How can a small protein hold on to a helical surface that mixes oily side chains with charged ones? Covering nonpolar groups releases water, but covering a charge is costly unless it finds a partner. That is the problem posed by VdeR, an efflux transporter transcriptional repressor from an unclassified Vibrio. Every structure and outcome here is computed, not measured.

Target sequence: FGSKEKIWQAVSDAMDEFLQNYMAGLINEMPENTPSNRKIYLFMVRMLAFALVNPPPVQMIADSIRQDDNALFDYFLKSKDEFAEIFTSIFAQYNSEFPEAQFDQWESKWQMLIFAHGAVSLAPMMQETWPDIADNREQLLIKHWELFNTIMATQFRIAKEDMIHPSKLEDIVIDMCCTIDEAVN

Starting binder: SISSDLRIIYEIFRILRRVFDDDDDDARKSFDSLLERLIPDSDSSPSMTRLLRKLLREYLEFRSDS

Co-folded model of the target and the binder:
């Protein structure tokens, strides 16, 4: 019994599985002794770089919400429970170590989503913000990413000399084609 | 590559939106062609191959029921 909903679920499951495996791959790449605040910092700035280099996940989520397609959106909420376990563990460790400076994982995810969508929906305003590089989208995205980088470093207590500053955002995006397949199976 | 797989998933999503929401015959033909090209090609990643085979199965059942 094929149904429209089953087809939508297959597409949603594939994208969600990819994203979950990618996020797990980012976390697993970090040494176990990485401080909790640095682990969150790197995860956040590298996830934004991923979203800026690979627009389709952000575009698909936006299109699902705009179409008021509850089947896809409801599935993302269920998958977010499994995704939330990954984030919950990292944030719980950080919040226990820094009890005077706790952060909510959902608010931090919202910060990243705002920056990811802003680079698409407000693209002309990035050119006005950085007119000297207005004709170079790659450099505009790096400037945009560096704003987020500064915010995350400040939030998670990362000293300036410990921040990362890639010359290309692609350099901090993991190529996980083979790794993602092996992790799933 | 990561970029290639994500673009294919999003393109499938966009084509299916036109097939289901707009009842678009050109989108339906595009989806049929996409499946015919990608599924026989075993060079696709294992995750993409699983997606494409699942989509073919569910889509054929959908077509036969409608």
């Amino acid at each position: 019994f094929g149904s429209k909903e089953k087809i939508w679920q297959a597409v949603s499951d594939a994208m969600d599985e990819f994203l979950q495996n990618y996020m797990a791959g980012l976390i697993n790449e970090m040494p176990e002794n990485t401080p909790s605040n640095r682990k969150i910092y790197l995860f956040m700035v590298r996830m934004l770089a991923f979203a800026l280099v690979n627009p389709p996940p952000v575009q698909m989520i936006a299109d699902s919400i705009r179409q008021d397609d509850n089947a896809l959106f409801d599935y993302f909420l269920k998958s977010k429970d499994e995704f939330a376990e990954i984030f919950t563990s990292i944030f719980a460790q950080y919040n226990s170590e820094f009890p005077e400076a706790q952060f909510d994982q959902w608010e931090s995810k919202w910060q990243m989503l705002i920056f990811a969508h802003g680079a698409v929906s407000l693209a002309p305003m990035m050119q006005e913000t950085w007119p000297d590089i207005a004709d170079n989208r790659e450099q505009l995205l790096i400037k945009h990413w560096e704003l987020f980088n500064t915010i995350m470093a400040t939030q998670f207590r990362i000293a300036k000399e410990d921040m990362i500053h890639p010359s290309k955002l692609e350099d901090i995006v993991i190529d996980m084609c083979c790794t993602i397949d092996e992790a799933v199976n | 590559s990561i970029s290639s797989d994500l673009r294919i998933i999003y393109e499938i999503f966009r084509i299916l939106r036109r097939v289901f929401d707009d009842d678009d015959d050109d989108a339906r033909k595009s989806f049929d062609s996409l499946l015919e090209r990608l599924i026989p090609d075993s060079d696709s990643s294992p995750s993409m191959t699983r997606l494409l085979r699942k989509l073919l199965r569910e889509y054929l059942e959908f077509r036969s029921d409608s």

The binder meets the target through its first and third helices. Substitutions are always in the binder, and each mutant is compared with the working design, the best so far.

## Mutant 1

Q: Binder R17 lies on target W8, hydrogen-bonds to Q67 and forms a salt bridge with D69. Binder F20 covers target K4, I7 and W8. How would R17→Y with F20→K change the interaction?

A: It is predicted to weaken greatly, leaving no reliable pose. Lysine probably suits the I7/W8 patch poorly, though either substitution could be responsible.

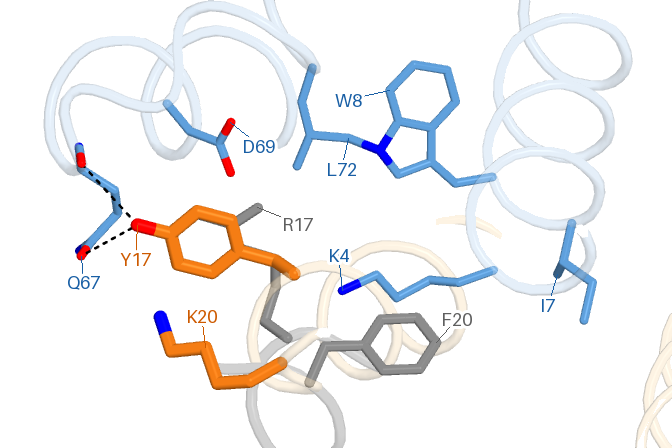
R17→Y and F20→K beside target K4, I7, W8, Q67 and D69, with old side chains gray, new ones orange and target residues blue. These views use one predicted model apiece and draw its polar contacts as dashes; the text follows the consensus of the predictions, so the two can differ.

## Mutant 2

Q: Binder R17 pairs with target D69, while binder E61 has no steady contact. After R17→D and E61→F, does the binder bind more or less avidly?

A: Less avidly, the prediction suggests. D17 pairs with target K4 instead, and F61 only grazes target S3. Despite new contacts elsewhere, binder F13 and F20 both leave target W8, which may explain the loss.

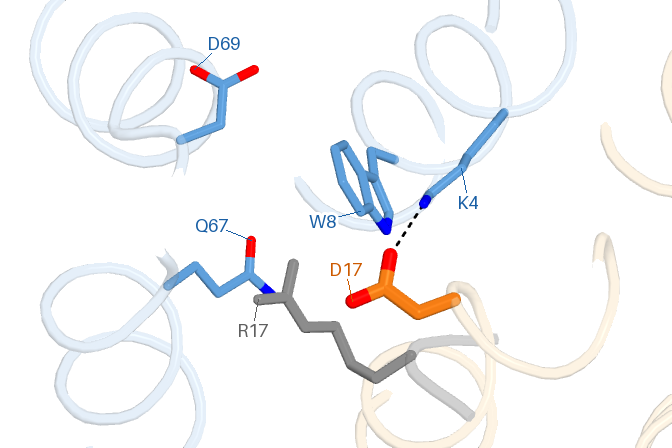
R17→D with target K4, W8, Q67 and D69.

## Mutant 3

Q: Binder F20 rests on target K4, I7 and W8, and binder D65 brushes target F1. Would F20→A with D65→E strengthen the grip?

A: No, the predicted grip is far weaker, with no dependable placement. Alanine's methyl group probably cannot cover what the ring did.

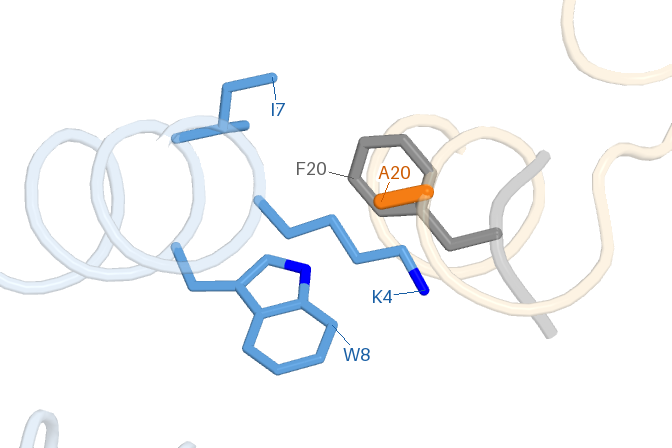
F20→A with target K4, I7 and W8.

## Mutant 4

Q: Binder Y10 lies against target P56, Q59 and M60 and hydrogen-bonds to D63. Is binding enhanced by Y10→I together with F20→Q, at the I7/W8 patch?

A: No, predicted binding is sharply diminished, and the pose is uncertain. Both rings and the tyrosine hydroxyl go at once, so their contributions cannot be separated.

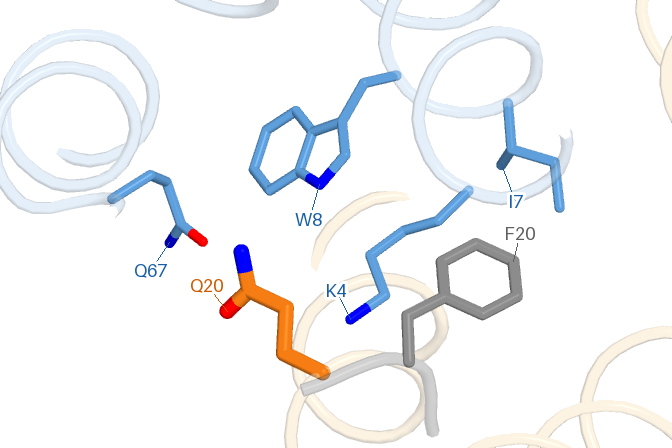
F20→Q with target K4, I7, W8 and Q67.

## Mutant 5

Q: In the third helix, binder P46 touches target D181, R50 grazes target E17, and E61 has no steady partner. Suppose P46→I, R50→F and E61→P were present. Would this be a poorer binder?

A: Yes, a much poorer one by prediction, with no trustworthy pose. Proline at 61 lacks a backbone amide hydrogen and may disrupt the helix.

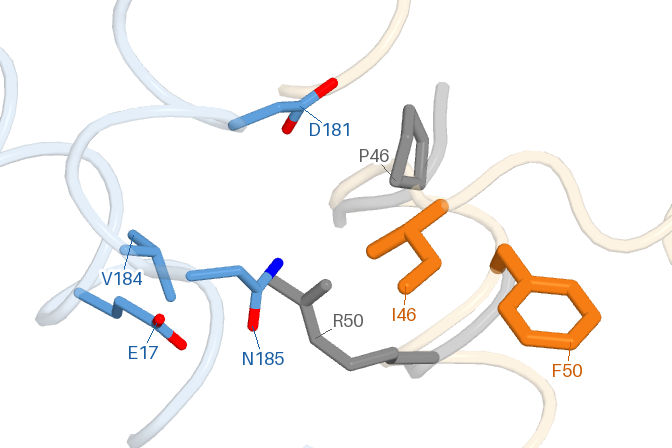
R50→F and P46→I, overlaid on the earlier pose, with target E17, D181, V184 and N185.

## Mutant 6

Q: Binder R17 contacts target W8, Q67 and D69, and binder E58 leans on target K6. Does the mutant with R17→K and E58→K retain less affinity than the working design?

A: Yes, far less, as modelled. K17 keeps the D69 salt bridge but loses Q67 and sits close to target R66. K58 lies against target K6 and I7, and binder S3 loses its hydrogen bond to target N54. Repulsion between positive charges is plausible at both substituted sites.

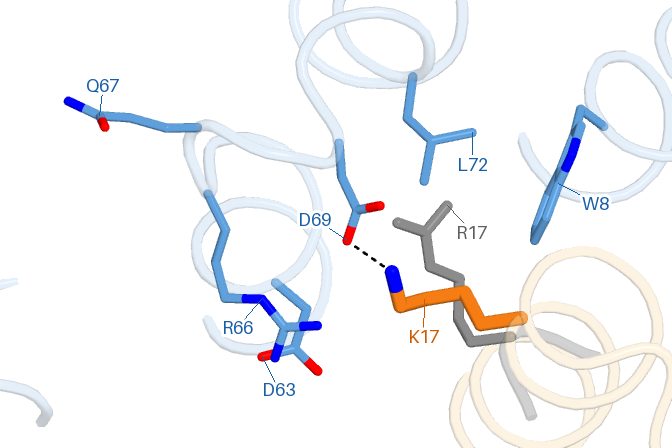
R17→K with target W8, R66, Q67, D69 and L72.

## Mutant 7

Q: Binder L16, F20 and Y59 all touch target I7, and the first two also touch W8. How would L16→E, F20→W and Y59→H change the interaction?

A: It is expected to weaken severely, and no convincing pose emerges. Glutamate would bring a charge into an oily cluster, and tryptophan may be too bulky.

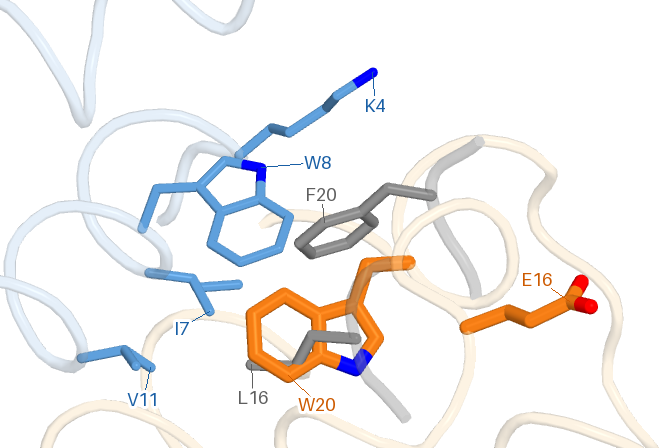
F20→W and L16→E, overlaid on the earlier pose, with target K4, I7, W8 and V11.

## Mutant 8

Q: Binder R17 makes polar bonds to target Q67 and D69, and binder F62 covers target S3, K4 and I7. After R17→I and F62→Y, is binding more or less avid?

A: More avid, according to the prediction, and this becomes the working design. I17 gives up the polar bonds but stays against W8 and Q67. Y62 keeps the same neighbours, and binder R14 gains a salt bridge to target D63. A compact nonpolar group may suit W8, though neither substitution is tested alone.

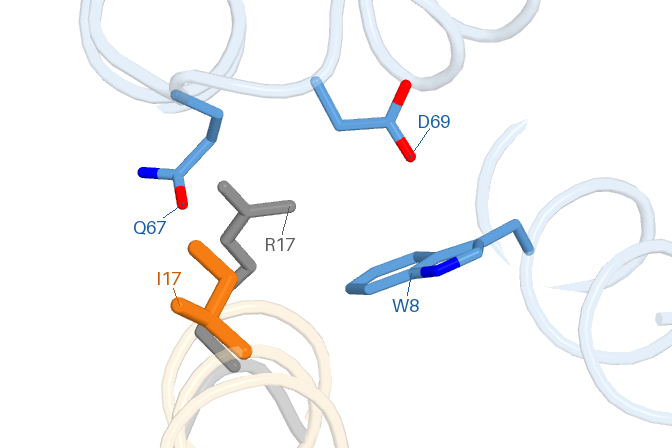
R17→I with target W8, Q67 and D69.

## Mutant 9

Q: Binder L55 lightly touches target I7, A10 and V11, and binder E58 rests on target K6. Would L55→F with E58→S strengthen the grip?

A: No, the computed grip weakens greatly, and the placement becomes unreliable. A ring may crowd the space at 55, while serine is probably too short to cover K6.

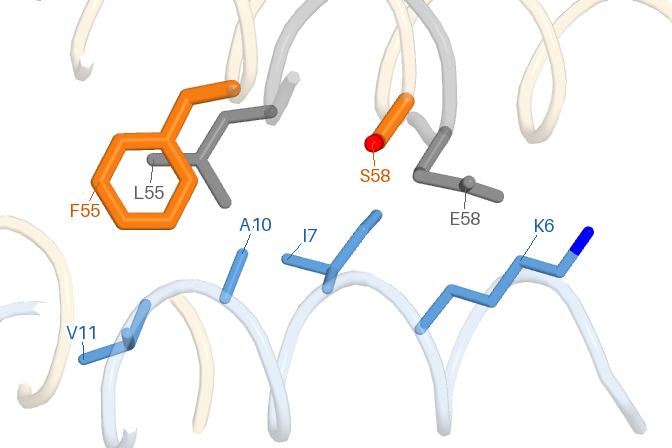
L55→F and E58→S with target K6, I7, A10 and V11.

## Mutant 10

Q: Binder R57 has no steady contact, and binder E58 lies on target K6. Is binding enhanced by R57→S with E58→L?

A: Yes, predicted binding is enhanced, and both substitutions carry forward. S57 stays clear of the target, L58 reaches K6 and I7, and binder Y62 leaves target S3. Leucine may cover I7 and the hydrocarbon stem of K6 without the repulsion that lysine risks there.

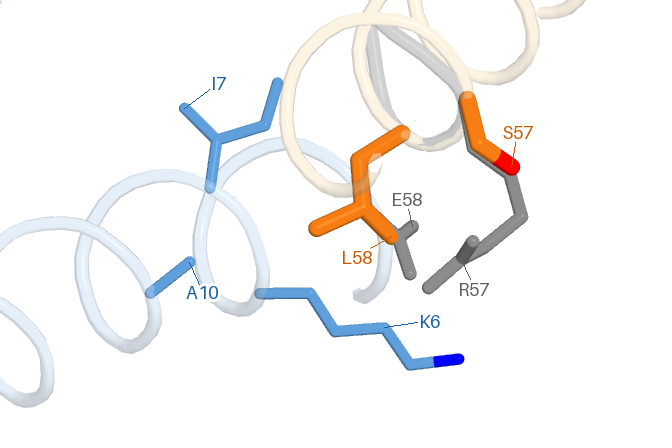
E58→L and R57→S with target K6, I7 and A10.

## Mutant 11

Q: Binder I2 touches target F18, L6 nestles among target M15, F18, F50, N54, P56 and P57, and L55 grazes target I7, A10 and V11. With I2→F, L6→Q and L55→Y, would this be a poorer binder?

A: Yes, it is predicted to be far poorer, without a settled pose. Burying an amide in the largely nonpolar pocket at 6 is a likely cost, and a ring at 55 is again suspect.

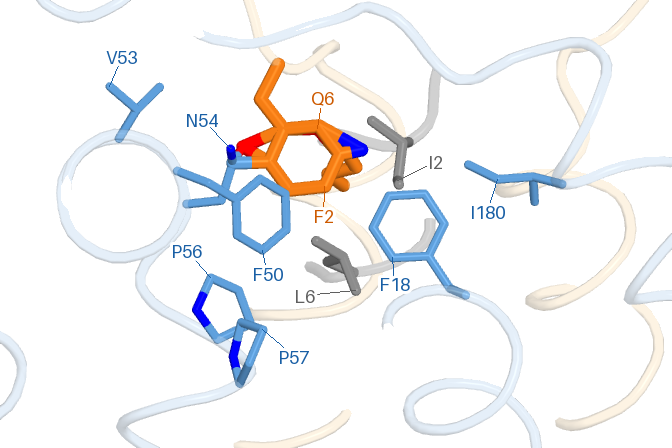
L6→Q and I2→F with target F18, F50, N54, P56 and P57.

## Mutant 12

Q: Binder I2 rests on target F18, L6 fills the neighbouring pocket, and R14 now only skims target D63. Do I2→M, L6→V and R14→H leave less affinity?

A: Yes, less is predicted. M2 adds target F50 and M176, and H14 hydrogen-bonds to D63. However, V6 loses target F18, F50 and N54, and binder I9 leaves target M60. An underfilled pocket may outweigh the gains.

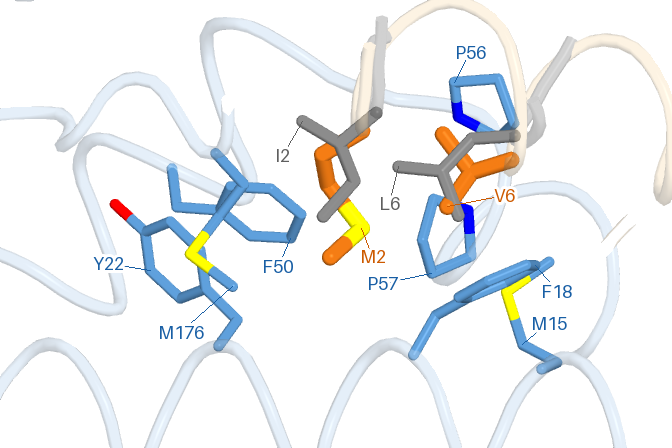
L6→V and I2→M with target M15, F18, F50, P56, P57 and M176.

## Mutant 13

Q: Binder D5 touches target F18, F13 sits among target W8, M60, D63, S64 and F76, and F20 covers target K4, I7 and W8. How would D5→K, F13→Y and F20→N change the interaction?

A: It would weaken it greatly, the model suggests, leaving no credible pose. Position 20 again loses its ring, and a buried hydroxyl at 13 could add a penalty.

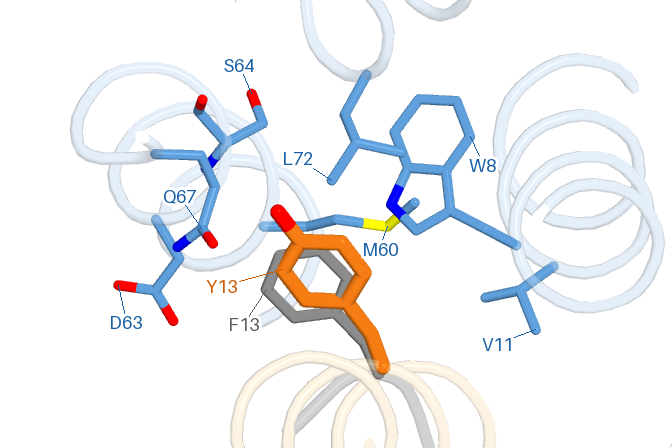
F13→Y with target W8, M60, D63, S64 and L72.

## Mutant 14

Q: Binder S3 hydrogen-bonds to target N54, I9 touches target A14, M15, F18 and M60, and F13 lies between target W8, M60 and F76. After S3→D, I9→M and F13→M, is binding more or less avid?

A: Much less avid, by prediction. D3 merely brushes N54, M9 loses F18 and M60, and M13 loses S64 and F76 while gaining target L72. Flexible methionines may fill these spaces less snugly.

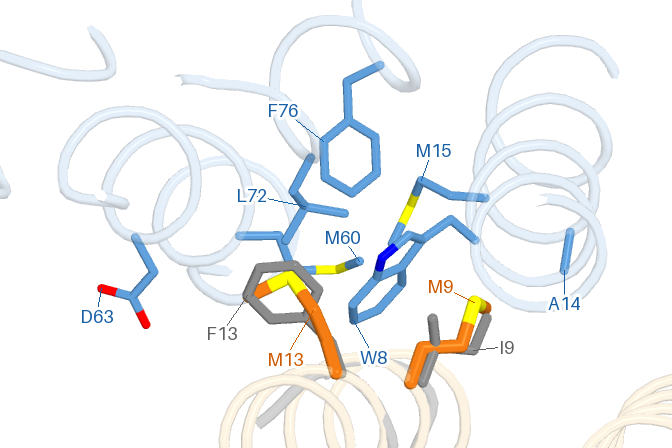
F13→M and I9→M with target W8, A14, M15, M60, L72 and F76.

## Mutant 15

Q: Binder R14 grazes target D63, while binder S44, in a loop, and S64, in the third helix, have no steady contacts. Would R14→Q, S44→V and S64→A strengthen the grip?

A: Yes, predicted binding strengthens, and all three are kept. Q14 still grazes D63, and V44 and A64 stay off the target. Elsewhere, binder Y59 meets target I7 and Y62 regains target S3, while binder S3, I9 and R50 lose target N54, F18 and E17, respectively. These contacts do not explain the gain.

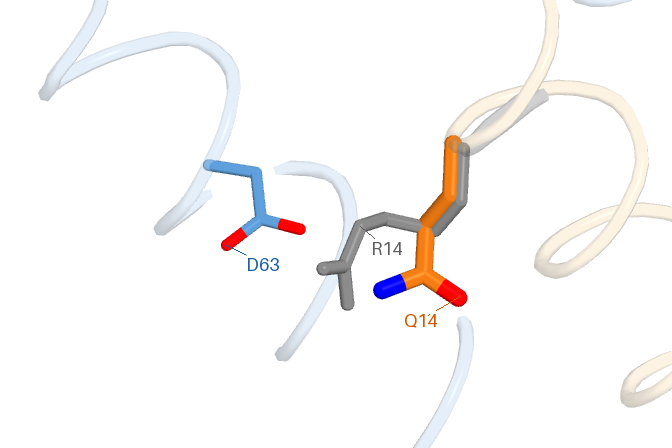
R14→Q with target D63.

## What the target wants

Mutant 15 is the best overall, with a confidently modelled interface and far better predicted binding than the start. It carries R14→Q, R17→I, S44→V, R57→S, E58→L, F62→Y and S64→A.

Final binder: SISSDLRIIYEIFQILIRVFDDDDDDARKSFDSLLERLIPDSDVSPSMTRLLRKLLSLYLEYRADS

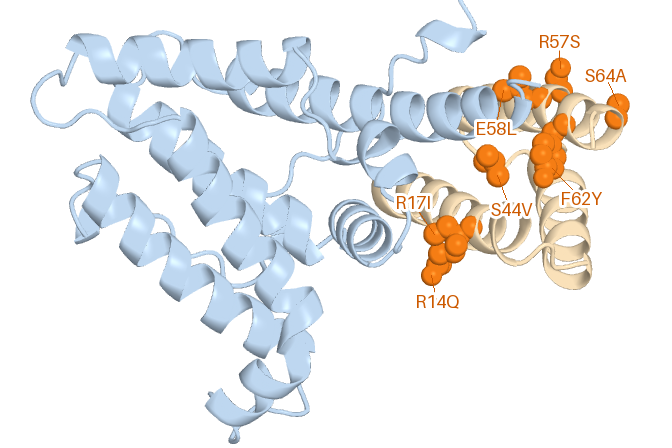
The final complex, with the target pale blue, the binder pale orange and side chains that differ from the start as orange spheres.

The predictions favor a mostly nonpolar face on the binder's first helix. Leucine at 6 fills the target's M15/F18/F50 pocket, isoleucine at 9 meets M15 and M60, and tyrosine at 10 hydrogen-bonds to target D63. Binder F13, L16, I17 and F20 surround target W8. On the third helix, they favor leucine at 55 beside target V11, and leucine at 58 and tyrosines at 59 and 62 against target I7.

They disfavor replacing binder F20, shrinking L6 or making it polar, rings at 55, lysines near target K6 or R66, and proline within the third helix. Since substitutions always came in groups, each preference remains an inference. Here, well-fitted nonpolar side chains appear to matter more than salt bridges at the rim.